Side chain swaps in a minibinder for Pedobacter immunity protein 22

The starting design is an 87-residue minibinder that rests its second and third helices against immunity protein 22, from a Pedobacter polymorphic toxin system. All the structures and binding changes here are computed by a model, with nothing measured in a lab.

Target sequence: MAQQKIHVWAGTTDKTEEQFDKYFDQSKFIKDNSDLNQRSQFGKDLNLEKAYDEDWITVYHSRKRISIQSAIEELPIWDDQLEVAIYQAGVKKGLPLINAIISYADDELIIEKPLNSYNNLVYLGSFNNPS

Starting binder sequence: MRTVTVRLDDEGVDRALDRASGGRASPRLKEQARPRALSFLRRHARRHGVDPDSPDPPEVPVPEEILLRNLQYILRFGEAELAAAAQ

Folding the sequences together gives this model.
Amino acid sequence: MAQQKIHVWAGTTDKTEEQFDKYFDQSKFIKDNSDLNQRSQFGKDLNLEKAYDEDWITVYHSRKRISIQSAIEELPIWDDQLEVAIYQAGVKKGLPLINAIISYADDELIIEKPLNSYNNLVYLGSFNNPS
Amino acid sequence: MRTVTVRLDDEGVDRALDRASGGRASPRLKEQARPRALSFLRRHARRHGVDPDSPDPPEVPVPEEILLRNLQYILRFGEAELAAAAQ
Repeated sequence: MAQQKIHVWAGTTDKTEEQFDKYFDQSKFIKDNSDLNQRSQFGKDLNLEKAYDEDWITVYHSRKRISIQSAIEELPIWDDQLEVAIYQAGVKKGLPLINAIISYADDELIIEKPLNSYNNLVYLGSFNNPS
Repeated sequence: MRTVTVRLDDEGVDRALDRASGGRASPRLKEQARPRALSFLRRHARRHGVDPDSPDPPEVPVPEEILLRNLQYILRFGEAELAAAAQ
């Protein structure tokens, strides 16, 4: 199914690349979906009952902070209005310089606790990714 | 870093989509993907000092990793759109 709603998180974290990537590791859960304790921490934090579709996630992390404008360029978006909306959300949350940004496309996902920390990052919101 | 030069016309975009799919994208899938692929490439061109509105189609150098990552995502999006339309 086409996923037109994209969720975005951004911020600064001191995690190494290995530590940062571990948050998303669902290799055990893909093999056995019956044990929810084996979900990635990402899946647990989003309260997903099934493995998330790795085709729709984008993960960017670097050792130095860059402008949020530059970080947004790492996301799979190509619409100027969407780029502006994400930028404005990041600035509103006080995030002009960051070293990590994540997007995940899922039309059915609702982030029930938008003020929680996700992989040391801030949830910026959900955005429509127009066709 | 390896770069790929893409001509900003239909043929150049289709070649880039073929590169990203290993030649496996159908003509219908490429047609579905073309608008977003062009949007990506035009934005990339502007950010790197290439006028995408030049009367002659410009050629835009794109790092291969960035090109493939974006176009493969766009192709998956196009596949999902085609599947949804078949319902």

From the binder's second helix, R36, R43 and R47 reach toward the target's loop residue W78 and the acidic E73, D80 and E83. On the third helix, R69 pairs with target E74, while Y73, I74, R76, F77 and A80 cover a stretch running from the target's W78 past W56 to its N-terminus. Each design below makes one swap in the template, meaning the best binder so far.

What does R47->A do? The binder's R47 lies against target E73 and forms a salt bridge with it. Predicted affinity falls. The model cannot place this design with confidence, but a likely cause is that alanine has neither the reach nor the charge to pair with the glutamate.

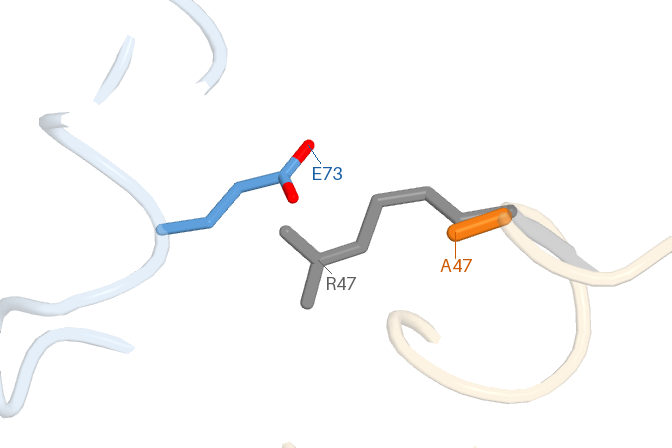
R47->A overlaid on the template's pose near target E73, with the old side chain in gray, the new one in orange and target residues in blue. Dashes in these pictures mark polar contacts in a single prediction; some don't hold up in repeat predictions, and the text doesn't count them.

How does F40->P fare? F40, in the binder's second helix, only grazes target W78. By the model, this design is less likely to bind. No reliable pose emerges. With so little direct contact to lose, the cost may come from proline disrupting the helix's backbone hydrogen bonds.

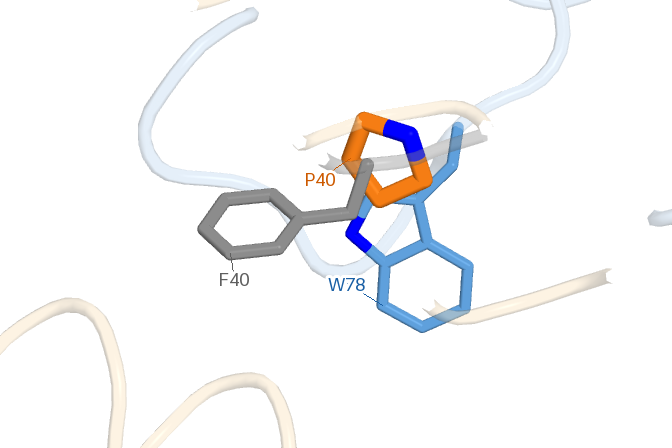
F40->P overlaid on the template's pose, beside target W78.

What happens with R43->H? The binder's R43 leans on target W78, hydrogen bonds to the backbone of I77, and forms salt bridges with D80 and E83. The swap is predicted to be tolerated, with no real change, so the template keeps arginine. Histidine touches target W78, D79 and E83 and hydrogen bonds to D80 and E83, perhaps offsetting the lost salt bridges. Target W78 also gains a contact with binder N70 and loses one with R36.

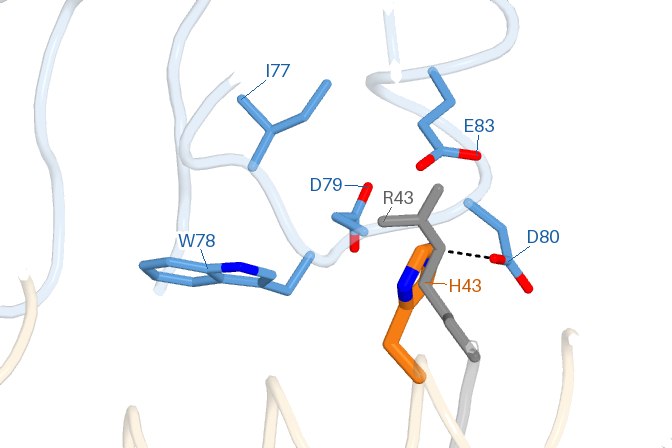
R43->H with target I77, W78, D79, D80 and E83.

And R43->M? This replaces the same arginine, with its links to target I77, W78, D80 and E83. Predicted affinity rises sharply, and the design becomes the template. Methionine settles against target W78, D79 and E83 with no salt bridge at all. Despite the acids nearby, a flexible nonpolar chain seems to suit this spot beside the tryptophan ring.

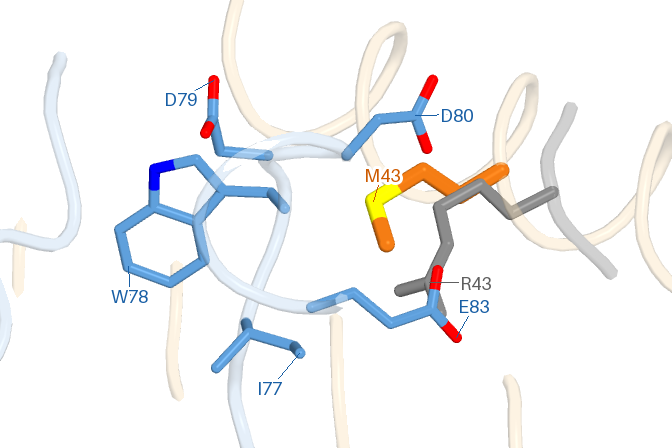
R43->M with target I77, W78, D79, D80 and E83.

What does Y73->R do on the third helix? The binder's Y73 sits against three target rings, those of W56, P76 and W78. The predicted effect is strongly negative. The model finds no convincing pose, and a charged chain is plausibly a poor substitute for a flat ring in this nonpolar cluster.

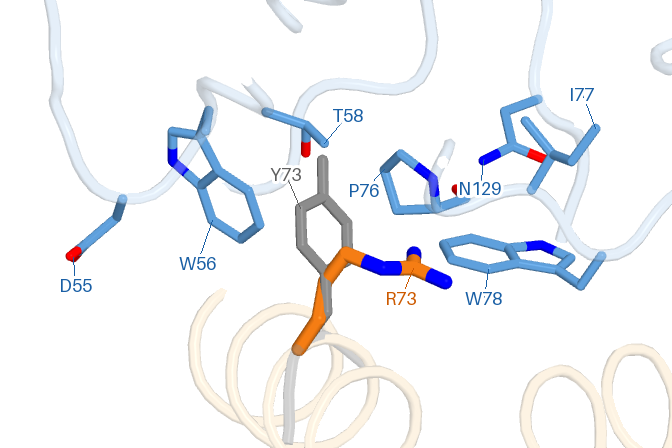
Y73->R overlaid on the template's pose, among target residues including W56, P76 and W78.

What about Y73->A? The same tyrosine, touching target W56, P76 and W78, is now trimmed to a methyl group. This is expected to reduce affinity greatly, and the pose is again uncertain. Since alanine adds no charge, losing the ring appears to be enough to do the damage.

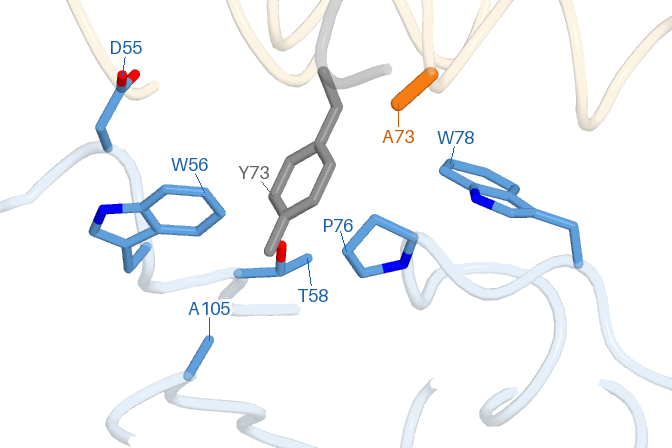
Y73->A among target residues including W56, P76 and W78.

How does the model respond to M43->F? The template's M43 contacts target W78, D79 and E83. Predicted affinity drops steeply. Phenylalanine still touches target W78, D80 and E83, so the contacts alone don't explain the loss. A rigid ring may fit less comfortably than a slender chain that can bend.

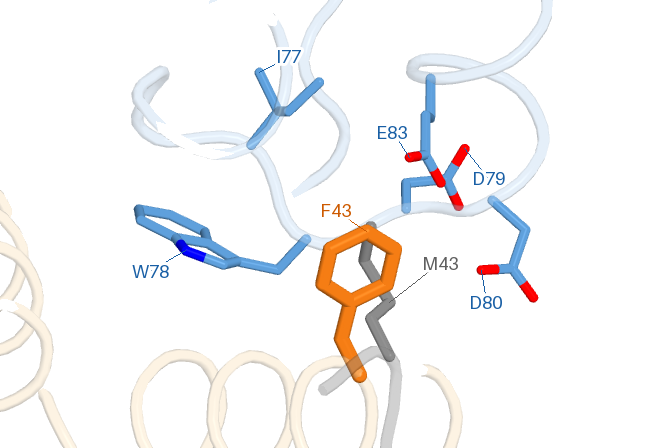
M43->F with target I77, W78, D79, D80 and E83.

What comes of R76->Y? In the template, R76 lies along target D55 and W56. The swap is predicted to be very damaging, and it leaves no trustworthy pose to inspect. Arginine can offer a positive charge to both an aspartate and the face of a tryptophan, a combination that may matter here and that tyrosine cannot supply.

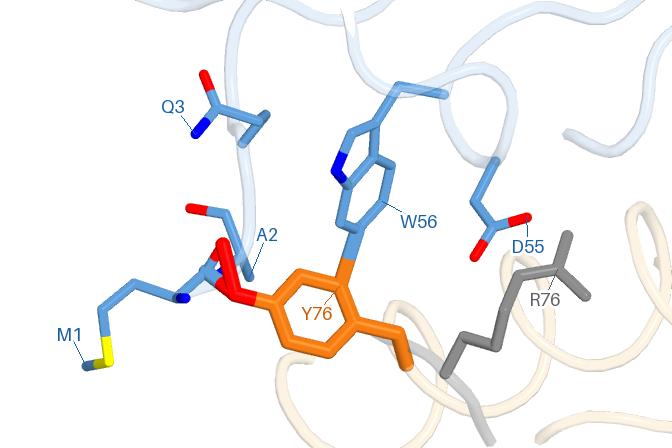
R76->Y with target M1, A2, Q3, D55 and W56.

Where does F77->D lead? The binder's F77 rests on target A2 and W56. The model rates this design far less likely to bind and cannot settle on its placement. Aspartate removes a broad nonpolar surface and brings a charge that is costly to bury, and both probably contribute.

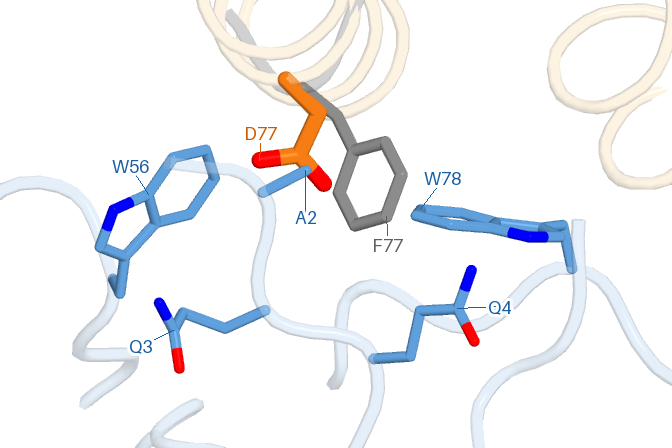
F77->D overlaid on the template's pose, with target A2, Q3, Q4, W56 and W78.

What is the effect of A80->W? The template's small A80 touches only target A2. Predicted affinity holds about level, and the swap is not carried forward. Tryptophan reaches target M1 and W56 as well as A2. Chain ends are often mobile, which may be why extra contact around the target's N-terminus earns so little.

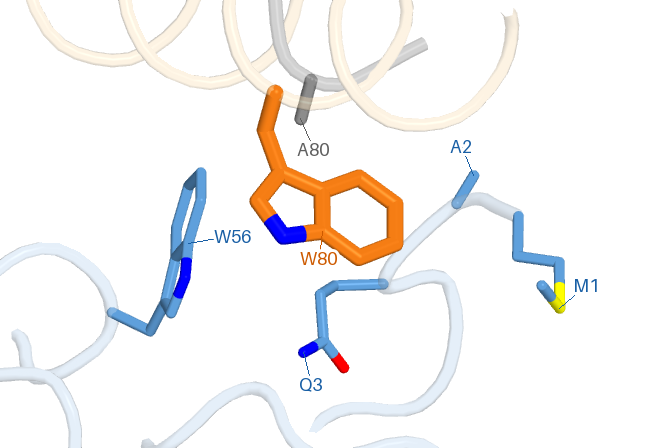
A80->W with target M1, A2, Q3 and W56.

How about R36->F? In the template, R36 contacts S131, the target's C-terminal residue. The predicted effect is large and negative. Without a dependable pose the reason is unclear, though this polar edge of the site may prefer a long, water-friendly side chain to a nonpolar ring.

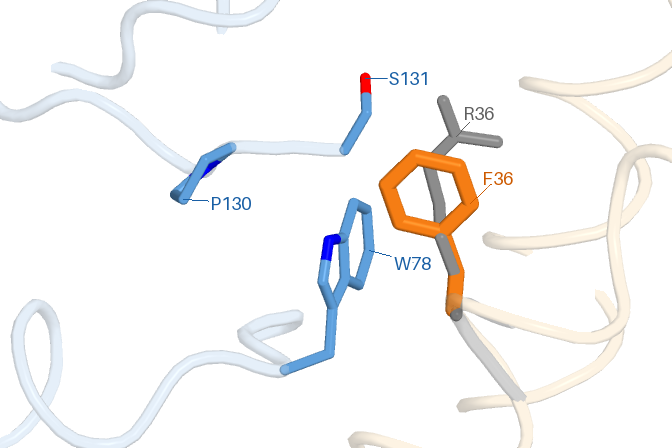
R36->F overlaid on the template's pose, with target W78, P130 and S131.

What does R69->M change? The binder's R69 forms a salt bridge with target E74. The predicted effect is roughly neutral, and the template stays as it is. Methionine only brushes E74, while binder M43 picks up a contact with target D80. This salt bridge may be worth little, as is common for charge pairs open to water.

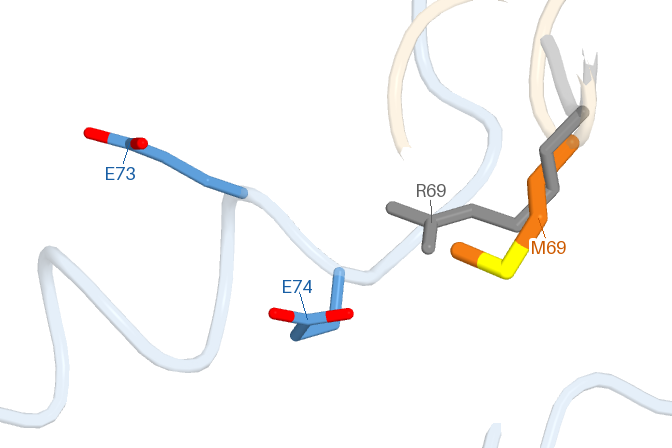
R69->M with target E73 and E74.

What happens with F77->P? This swap removes the binder ring that lies on target A2 and W56. It is expected to reduce affinity severely, and the model is unsure how the design would dock. As with aspartate, the missing aromatic surface is a likely cause, and proline may also distort the third helix.

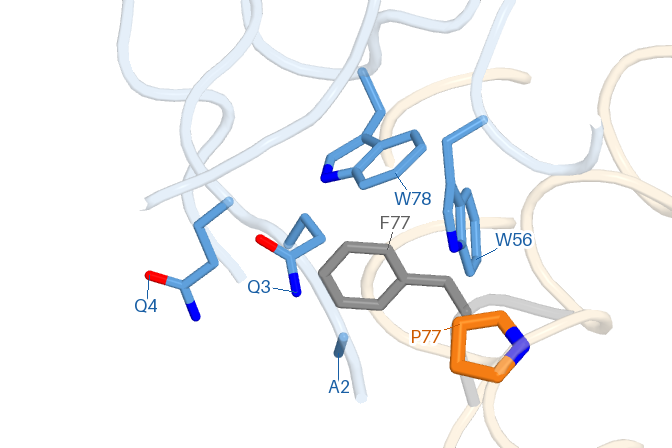
F77->P overlaid on the template's pose, with target A2, Q3, Q4, W56 and W78.

How does I66->R turn out? I66, on the binder's third helix, has no consistent contact with the target. The swap is predicted to be advantageous and joins M43 in the template. Arginine forms salt bridges with target E73 and E74. Elsewhere, binder H48 gains a hydrogen bond to target E73, and binder M43 gains contact with target D80. A longer, positive side chain apparently engages acids that isoleucine could not.

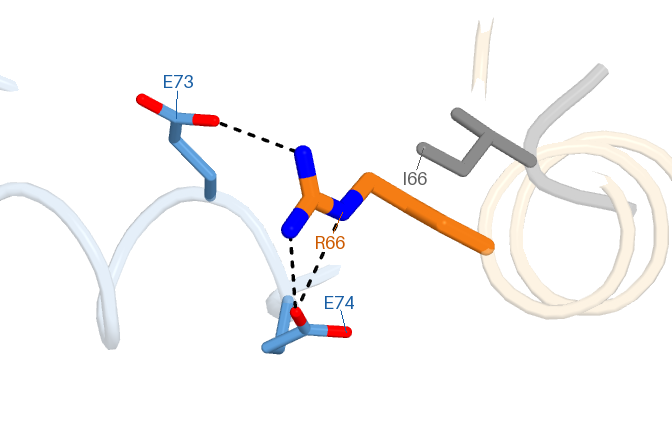
I66->R with target E73 and E74.

What does M43->D do in this template? The binder's M43 now touches target I77, W78, D79, D80 and E83. By the model, the design is much less likely to bind. Aspartate keeps contact with W78 but puts a negative charge close to D80 and E83, making repulsion a probable cause. Contacts with target W78 also shift, as binder F40 and N70 gain them and S39 and F77 lose them.

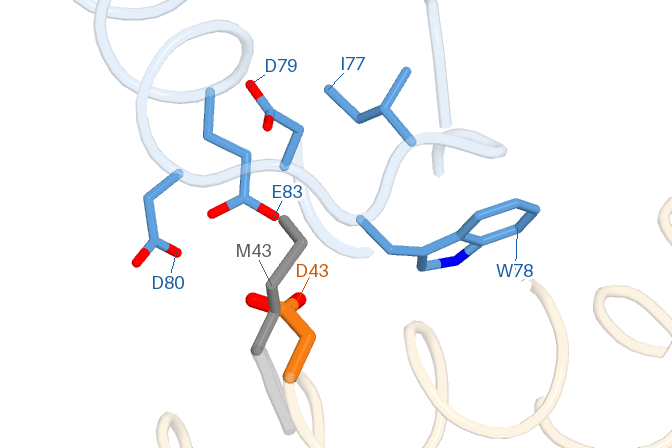
M43->D with target I77, W78, D79, D80 and E83.

What about F40->Y? The template's F40 makes only glancing contact with target I77 and W78. The swap is expected to enhance affinity, and this design becomes the template. Tyrosine skims target E73, L75, I77 and W78, while binder R66 now presses against target E73 and binder N70 against target P76. The tyrosine's own light contacts hardly explain the gain. Unlike proline, it should preserve the helix, and it may help its neighbors settle.

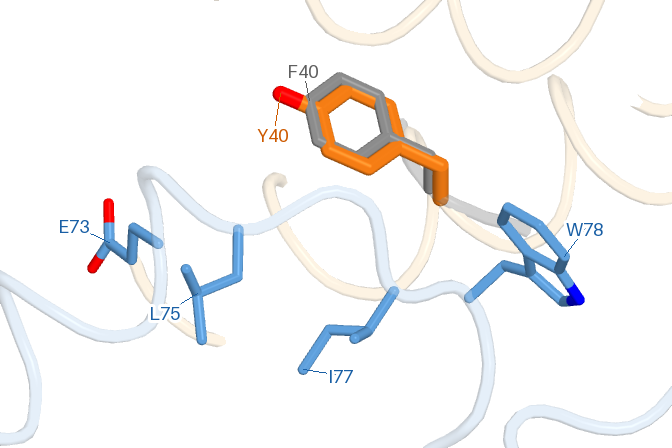
F40->Y with target E73, L75, I77 and W78.

What follows from S39->R? The binder's S39 touches target W78 and hydrogen bonds to its backbone. Predicted affinity is essentially unchanged, so serine stays. Arginine still lies against W78 but bonds to the backbone of target S131 instead, which looks like an even trade.

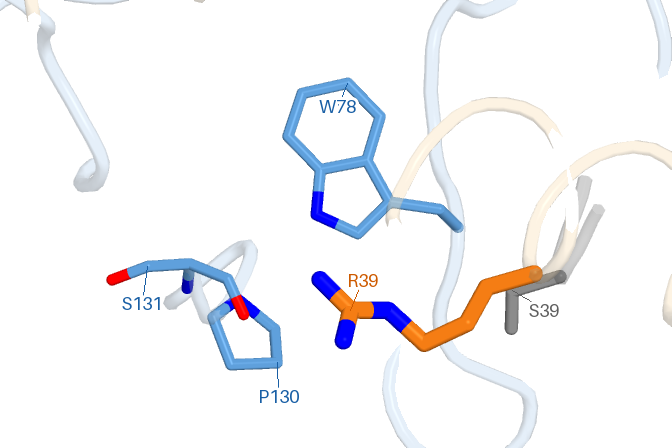
S39->R with target W78, P130 and S131.

How does Y73->R behave with Y40 and R66 in place? The binder's Y73 still contacts target W56, P76 and W78. Once more predicted affinity falls a long way, with no clear pose. The gains elsewhere do not seem to make this ring dispensable.

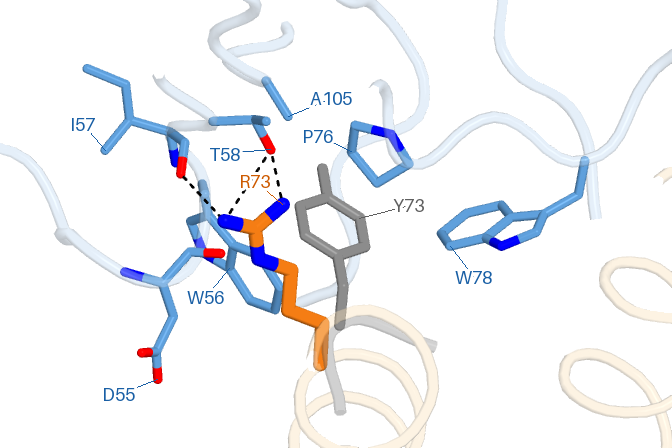
Y73->R among target residues including D55, W56, P76 and W78.

The best design in the series carries R43->M, I66->R and F40->Y. By the model it is far more likely to bind than the starting design, and its interface is predicted with confidence.

Final binder sequence: MRTVTVRLDDEGVDRALDRASGGRASPRLKEQARPRALSYLRMHARRHGVDPDSPDPPEVPVPEERLLRNLQYILRFGEAELAAAAQ

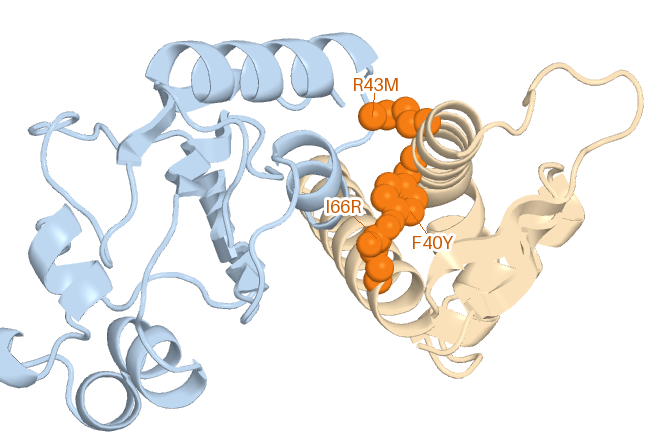
The whole final complex, with the target in pale blue, the binder in pale orange and the side chains that differ from the start as orange spheres.

For this target, the predictions favor a binder that covers both tryptophans, W56 and W78, and meets the nearby acids with well-placed positive charges. On the binder, that means aromatic rings at Y73 and F77 and a flexible, nonpolar methionine at 43, which ranks well above arginine, histidine, phenylalanine and aspartate. Arginine is favored at binder positions 47 and 66, facing the target's glutamates, at 76 beside target D55 and W56, and at 36 near the target's C-terminus. Tyrosine is preferred at binder position 40, while 39, 69 and 80 each tolerate the one alternative tried.

The predictions argue against proline in the binder's contact helices, against giving up the rings at 73 and 77, and against trimming R47 or trading R36 or R76 for the aromatics tried. They also disfavor an acid at binder position 43, next to the target's D80 and E83.